Substitutions in a minibinder against peptidyl-prolyl cis-trans isomerase

The target is a peptidyl-prolyl cis-trans isomerase.

Target sequence: MKVATISTNKGDIRLELFADKAPKTVANFEKLASEGFYDGLKFHRVIEDFMIQTGCPNGTGTGGPGYTFEDEFHPELKHSGPGVLSMANAGPNTNGSQFFITHVKTDWLDGKHSVFGQVIGDSQDVVDSIQQGDVMEKVSVTEE

Starting binder sequence: MSIREEFREELKKRLKNLDEQKLKVLYRMAIYVLEGFLKAKGLSGFSDEVDFEEFKKVLRKHLKDIGLESYADEAVEALRKVVEKRR

Folding the sequences together gives this model.
Amino acid sequence: MKVATISTNKGDIRLELFADKAPKTVANFEKLASEGFYDGLKFHRVIEDFMIQTGCPNGTGTGGPGYTFEDEFHPELKHSGPGVLSMANAGPNTNGSQFFITHVKTDWLDGKHSVFGQVIGDSQDVVDSIQQGDVMEKVSVTEE
Amino acid sequence: MSIREEFREELKKRLKNLDEQKLKVLYRMAIYVLEGFLKAKGLSGFSDEVDFEEFKKVLRKHLKDIGLESYADEAVEALRKVVEKRR
Repeated sequence: MKVATISTNKGDIRLELFADKAPKTVANFEKLASEGFYDGLKFHRVIEDFMIQTGCPNGTGTGGPGYTFEDEFHPELKHSGPGVLSMANAGPNTNGSQFFITHVKTDWLDGKHSVFGQVIGDSQDVVDSIQQGDVMEKVSVTEE
Repeated sequence: MSIREEFREELKKRLKNLDEQKLKVLYRMAIYVLEGFLKAKGLSGFSDEVDFEEFKKVLRKHLKDIGLESYADEAVEALRKVVEKRR
């Protein structure tokens, strides 16, 4: 099982990555994490009772990794509740580095945003504590 | 009733067929965008100095990111009504 650990100033967020069902999206996230791309980036958009968003290298919501890639949808991967890890985008096939983690079910996003993981353990409490301007100090991916 | 509460109620009235979770997210996003918009303009609140056409453009872009752009016009009109009522 591939597990992402996002170490924040509020604690660790632990996420199962769905490498079997979203292999391209997970591979992109893992590559960027291994390069230190996410280290030091802020949660630049946090909306109460909706989601926390991050992964923008310039902290404004307009940045990415210098490339985009196609959407990767799987019928079993839906925005079905809190703790869903999904790609932010600017429309079809514009995935880059930005992602969000849900506070609540956001099922109108199904088929529009590529789900690629979910929060595991008790770390939803950390997700729910994140405020705008909080920092991802380190992002790592391990096999567990 | 606060201006934020009046805005939420006006949204609910105008969009009564919208799912409650979507309505809550639309409201939260609209407040988020408005607060950033006011800060960028040096304004301190939901004042009559808001350029609603400029705000609508900014809000629509943010709502497009989350699949709610079709509600931008109604959200701005709801806000306009609440702000103008208080004049």

None of these binders has been made or assayed, so all structures and effects on binding are computed predictions.

Trial 1. The starting binder receives Q to G at position 21, K to F at 24, M to E at 29 and L to E at 68. The original residues touch target V104, D49, I47 and W108, respectively. The combination is predicted to be very harmful, and the variant has no reliable placement on the target. One likely cost is putting charged glutamates where nonpolar side chains meet target I47 and W108.

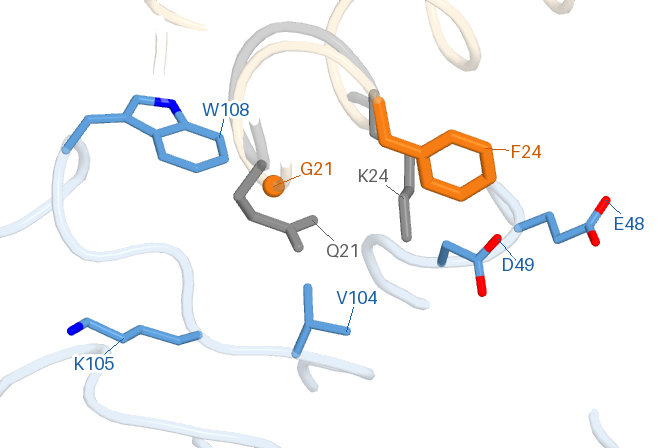
Q to G at position 21 and K to F at 24, overlaid on the earlier pose near target D49 and V104, with old side chains gray, new ones orange and target residues blue. Throughout, dashed lines are the polar contacts of just the one model drawn; the text goes by what most predictions agree on, which may be fewer bonds.

Trial 2. The substitutions are Q to G at position 21, V to I at 25, R to D at 28 and D to N at 65. In the starting binder, Q21 touches target V104, V25 lies against target F50 and W108, R28 forms salt bridges with target E48 and D49, and D65 forms one with target R45. This set is predicted to be strongly harmful. No credible complex emerges, plausibly because binder D28 would repel the acidic pair and neutral N65 cannot make a salt bridge.

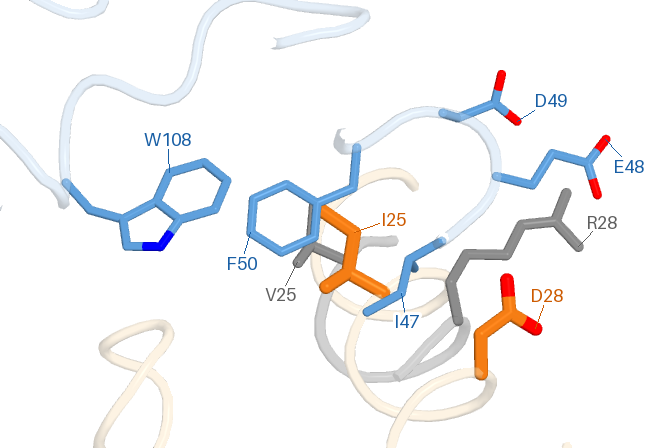
V to I at position 25 and R to D at 28, with target E48, D49, F50 and W108.

Trial 3. This trial combines K to E at position 24, V to L at 25, M to L at 29 and Y to F at 32. On the target, the lysine meets D49, the valine F50 and W108, the methionine I47, and the tyrosine R45 and I47. The predicted effect is very harmful, leaving the binding mode uncertain. A negative charge beside target D49 is a reasonable suspect, although the three conservative changes could also spoil the fit.

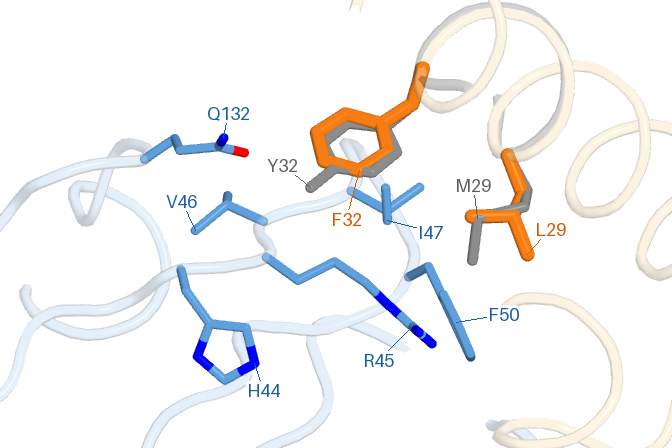
Y to F at position 32 and M to L at 29, with target R45, I47 and F50.

Trial 4. I to V at position 66 accompanies L to W at 68. The isoleucine, in binder helix 3, touches target F50 and makes a backbone hydrogen bond to target W108, against which the leucine of helix 4 rests. The pair is predicted to be helpful and is carried forward. Binder V66 contacts target F50 and L109 without that hydrogen bond, W68 lies against target W108, and binder K24 gains a salt bridge with target D49. The broad indole ring may cover the target's tryptophan better, but neither substitution is tested alone.

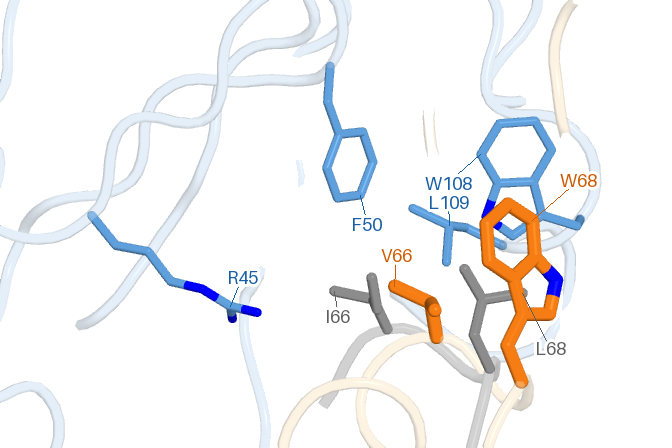
I to V at position 66 and L to W at 68, with target F50, W108 and L109.

Trial 5. Binder helix 2 takes R to F at position 28 and Y to R at 32. The arginine being replaced pairs with target E48 and D49, while the tyrosine touches target R45 and I47 and hydrogen-bonds to Q132. Relative to the best design so far, the change is predicted to be highly harmful. No dependable pose results. Phenylalanine cannot supply the salt bridges, and the new arginine probably sits unfavorably close to target R45.

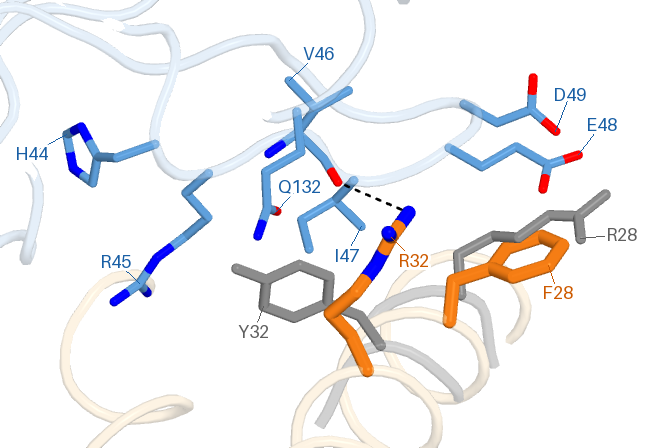
Y to R at position 32 and R to F at 28, with target R45, E48, D49 and Q132.

Trial 6. The variant carries K to M at position 24, R to I at 28, D to L at 65 and G to N at 67. The first two original residues bridge to the target's E48 and D49 patch, the aspartate pairs with target R45, and the loop glycine only grazes target K112. Together the substitutions are predicted to be very harmful, and the binder cannot be placed with confidence. Exchanging three paired charges for nonpolar groups likely removes much of the electrostatic match.

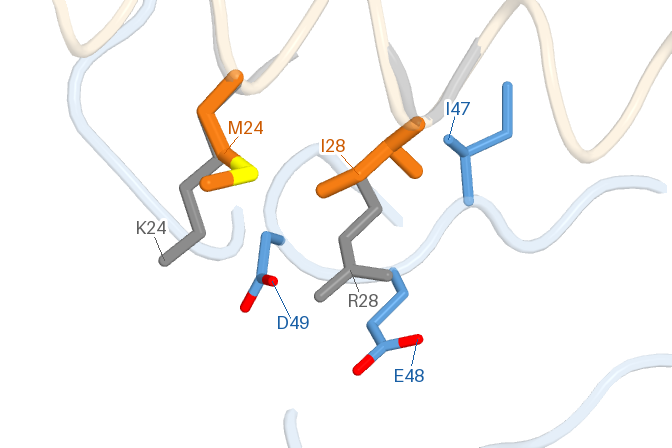
R to I at position 28 and K to M at 24, overlaid on the earlier pose beside target I47, E48 and D49.

Trial 7. Y to R at position 32 is paired with W to V at 68, replacing the ring that meets target R45, I47 and Q132 and the ring on target W108. Strong harm is predicted, with no trustworthy bound structure. Repulsion from target R45 and poorer coverage of target W108 by the small valine may both contribute.

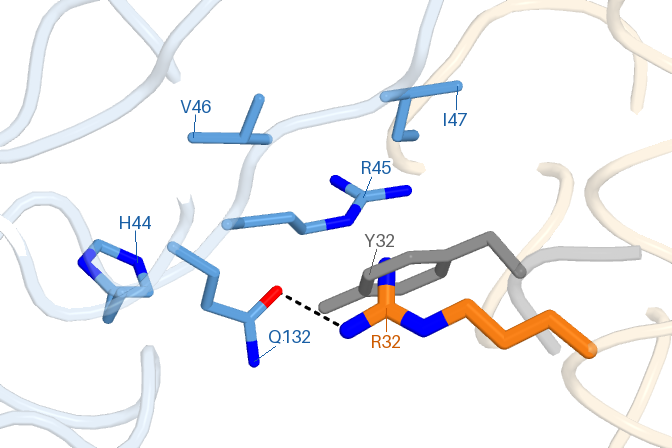
Y to R at position 32, with target R45, I47 and Q132.

Trial 8. The substitutions are Q to L at position 21, R to K at 28 and D to Y at 65. In the best design so far, the glutamine hydrogen-bonds to the backbone of target K105, the arginine pairs with target E48 and D49, and the aspartate with target R45. The set is predicted to be very harmful. Binder L21 touches target V104, K28 bridges only to target E48, and Y65 lies against target N89 and A90. Binder Y32 also loses its contact with target I47 and its hydrogen bond to Q132. The new packing apparently fails to repay the lost polar interactions.

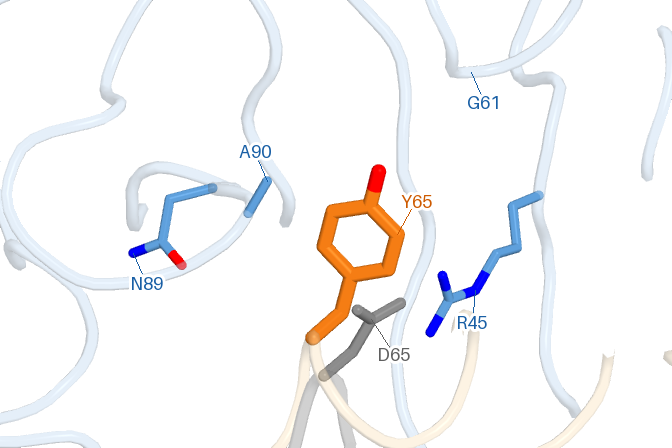
D to Y at position 65, with target R45, N89 and A90.

Trial 9. Helix 2 receives K to E at position 22, R to Q at 28 and Y to F at 32. On the target, the lysine rests on W108, the arginine bridges to E48 and D49, and the tyrosine hydrogen-bonds to Q132. These changes are predicted to be strongly harmful. Binder E22 still touches target W108 but lies near the like charge of target D107. Binder Q28 offers a hydrogen bond to target D49 in place of salt bridges, and F32 keeps the ring contacts without the hydrogen bond. Since packing largely survives, the cost is probably in charge and hydrogen bonding.

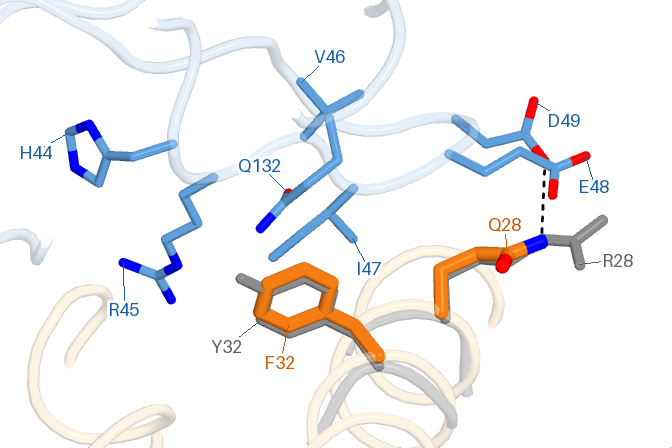
Y to F at position 32 and R to Q at 28, with target R45, E48, D49 and Q132.

Trial 10. This trial makes Q to M at position 21, K to M at 22, Y to N at 32 and G to Q at 67. Their target partners beforehand are, in order, the K105 backbone, W108, the surface of R45, I47 and Q132, and marginally K112. The prediction is that the set is very harmful. Both methionines touch target W108, binder Q67 contacts target G91 and hydrogen-bonds to the K112 backbone, and binder H62 gains a backbone hydrogen bond with target R45. Binder N32 reaches only target I47, so losing the tyrosine may outweigh these additions.

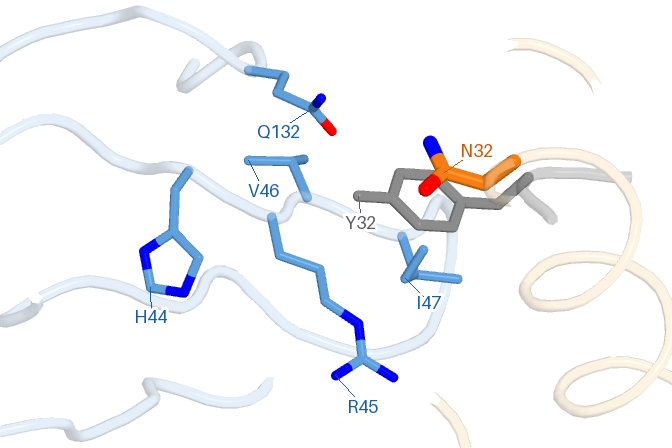
Y to N at position 32, with target R45, I47 and Q132.

Trial 11. K to Y at position 24, R to D at 28 and V to P at 66 replace the two basic residues facing target E48 and D49 and the valine on target F50 and L109. The combination is predicted to be highly harmful and yields no well-defined complex. Charge reversal beside the acidic patch is a likely cause, and proline may also distort binder helix 3.

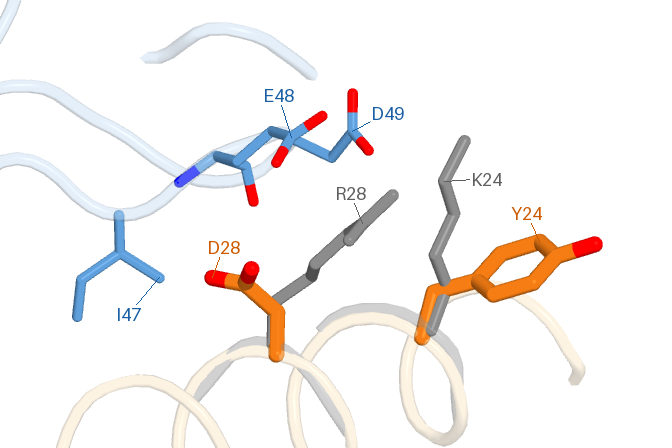
R to D at position 28 and K to Y at 24, overlaid on the earlier pose beside target E48 and D49.

Trial 12. The binder takes Q to F at position 21, R to A at 28, Y to T at 32 and D to G at 65. The outgoing side chains make polar contacts with the target's K105 backbone, acidic pair, Q132 and R45, respectively. The effect is predicted to be very harmful, and the binder's orientation is unresolved. The three smaller replacements presumably cannot reach those partners.

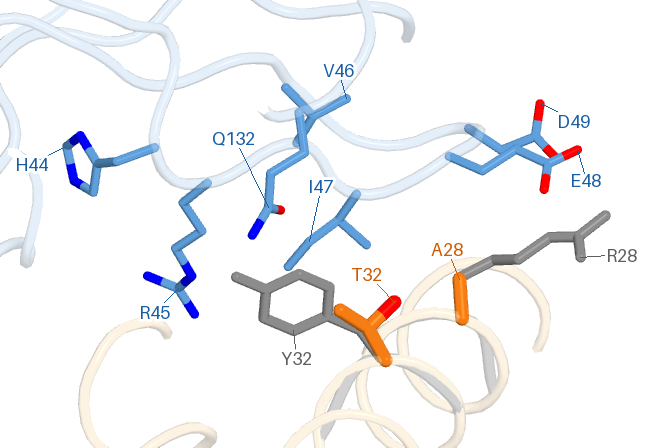
Y to T at position 32 and R to A at 28, overlaid on the earlier pose near target R45, E48, D49 and Q132.

Trial 13. The substitutions are M to I at position 29, F to Y at 46 and A to L at 72. The methionine touches target I47 and F50, whereas the other two, in a loop and in helix 4, have no persistent target contact. The set is predicted to be helpful, and all three are retained. Binder I29 keeps the same partners, Y46 and L72 stay out of steady contact, and binder H62 now rests against target R45. The contacts explain little here, though a better fit at position 29 or firmer packing within the binder is possible.

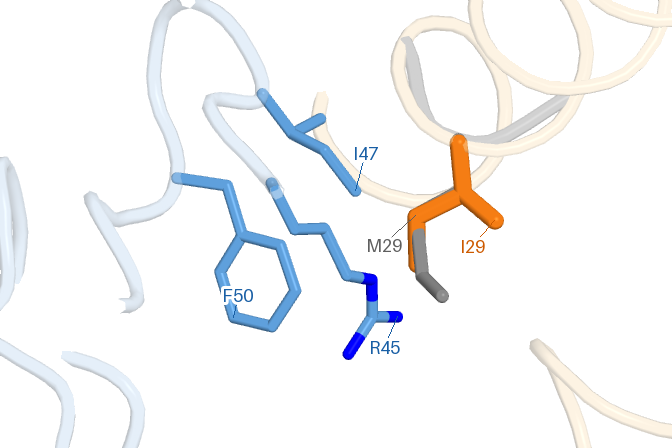
M to I at position 29, with target R45, I47 and F50.

Trial 14. Four conservative substitutions are combined: V to I at position 25, R to K at 28, I to L at 29 and D to E at 65. On the target, the valine meets F50 and W108, the arginine E48 and D49, the isoleucine I47 and F50, and the aspartate R45 and H113. The result is predicted to be harmful. The replacements keep these partners, except that binder L29 loses target F50. Elsewhere, binder Q21 and K24 lose packing against target V104 and D49, Y32 trades its hydrogen bond to target Q132 for one to the H44 backbone, and binder V66 gains a backbone hydrogen bond to target W108. Small differences in shape may shift how helix 2 sits.

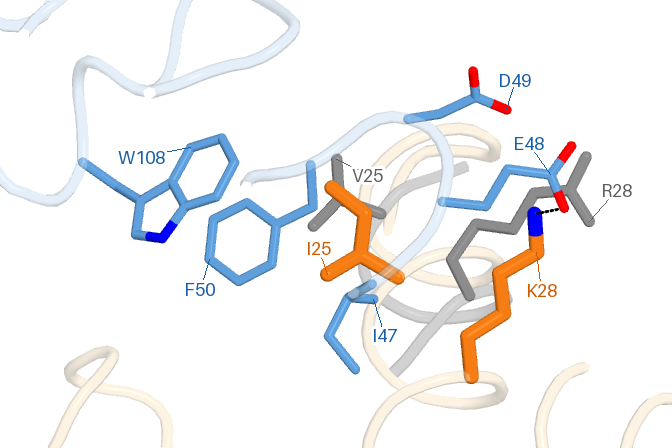
R to K at position 28 and V to I at 25, with target E48, D49, F50 and W108.

Trial 15. Y to A at position 27 comes with D to E at 65. The tyrosine has no lasting target contact, while the aspartate bridges to target R45 and makes a backbone hydrogen bond to H113. The pair is predicted to be strongly harmful. Binder E65 preserves both interactions, but Q21 loses target V104 and K24 loses its packing and salt bridge with target D49. Binder Y27 may help hold helix 2 in place, although its effect is not isolated.

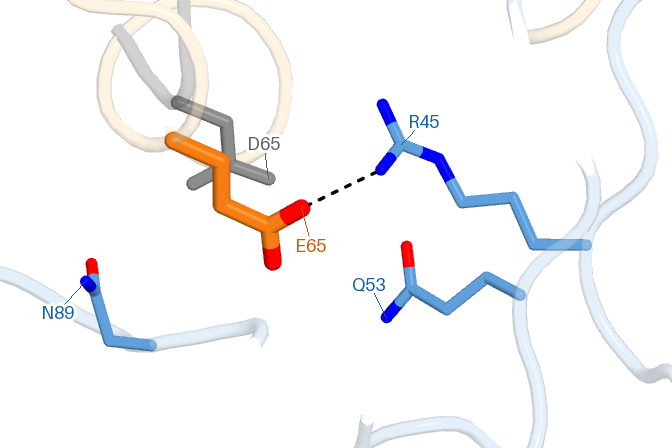
D to E at position 65, with target R45, Q53 and N89.

Trial 16. The variant has R to K at position 4, D to E at 65, V to F at 66 and R to H at 86. Neither arginine steadily contacts the target, the aspartate engages target R45 and H113, and the valine touches target F50 and L109. Predicted to be helpful, all four pass into the best design so far. Binder F66 spans target R45, I47, F50 and M51 and makes a backbone hydrogen bond to W108. Binder E65 keeps the aspartate's interactions, K4 and H86 remain without steady contacts, and K22 gains a salt bridge with target D107. Fuller coverage of the hydrophobic patch by the ring is a plausible reason, but the credit belongs to the set.

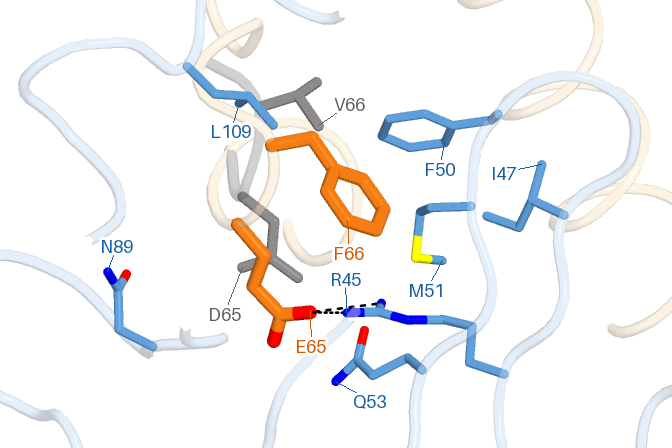
V to F at position 66 and D to E at 65, with target R45, I47, F50 and M51.

Trial 17. Q to F at position 21, V to D at 25 and I to V at 29 alter the face of helix 2 that lies on target V104, W108, F50 and I47. The change is predicted to be very harmful, and no convincing bound arrangement is found. Burying a charged aspartate against target F50 and W108 is the likeliest cost.

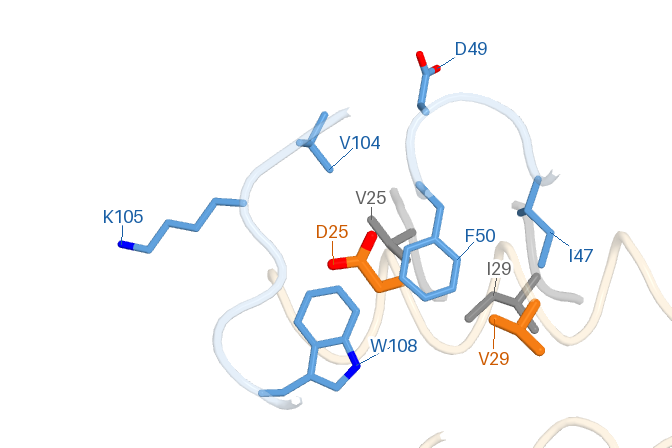
V to D at position 25 and I to V at 29, with target I47, F50 and W108.

The best design overall is that of trial 16, which also inherits W68 from trial 4 and I29, Y46 and L72 from trial 13. It is predicted to be a large improvement on the starting binder, and its interface is modelled with confidence.

Final binder sequence: MSIKEEFREELKKRLKNLDEQKLKVLYRIAIYVLEGFLKAKGLSGYSDEVDFEEFKKVLRKHLKEFGWESYLDEAVEALRKVVEKHR

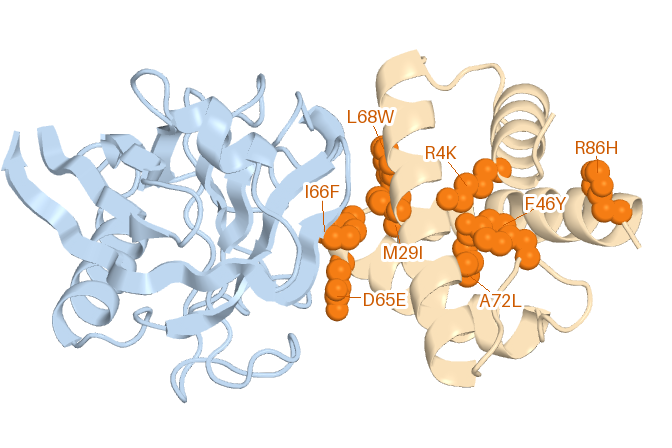
The final complex, with the target pale blue, the binder pale orange and side chains that differ from the start as orange spheres.

The predictions favor a binder that covers target I47, F50, M51 and W108 with nonpolar side chains: branched V25 and I29, and aromatic F66 and W68. Around these they favor complementary charges, with binder K24 and R28 at the target's E48 and D49 patch, K22 near target D107, and either acidic residue at position 65 against target R45. Tyrosine suits position 32, offering a ring for target R45 and I47 and a hydrogen bond to Q132. Because every trial changes several residues, these individual preferences are inferences. The predictions argue against acids at binder positions 22, 24 and 28, charges on the hydrophobic patch, removal of the salt bridges, and basic or small residues at position 32. They also suggest caution with conservative swaps along helix 2 and with trimming residues, such as binder Y27, that make no steady target contact.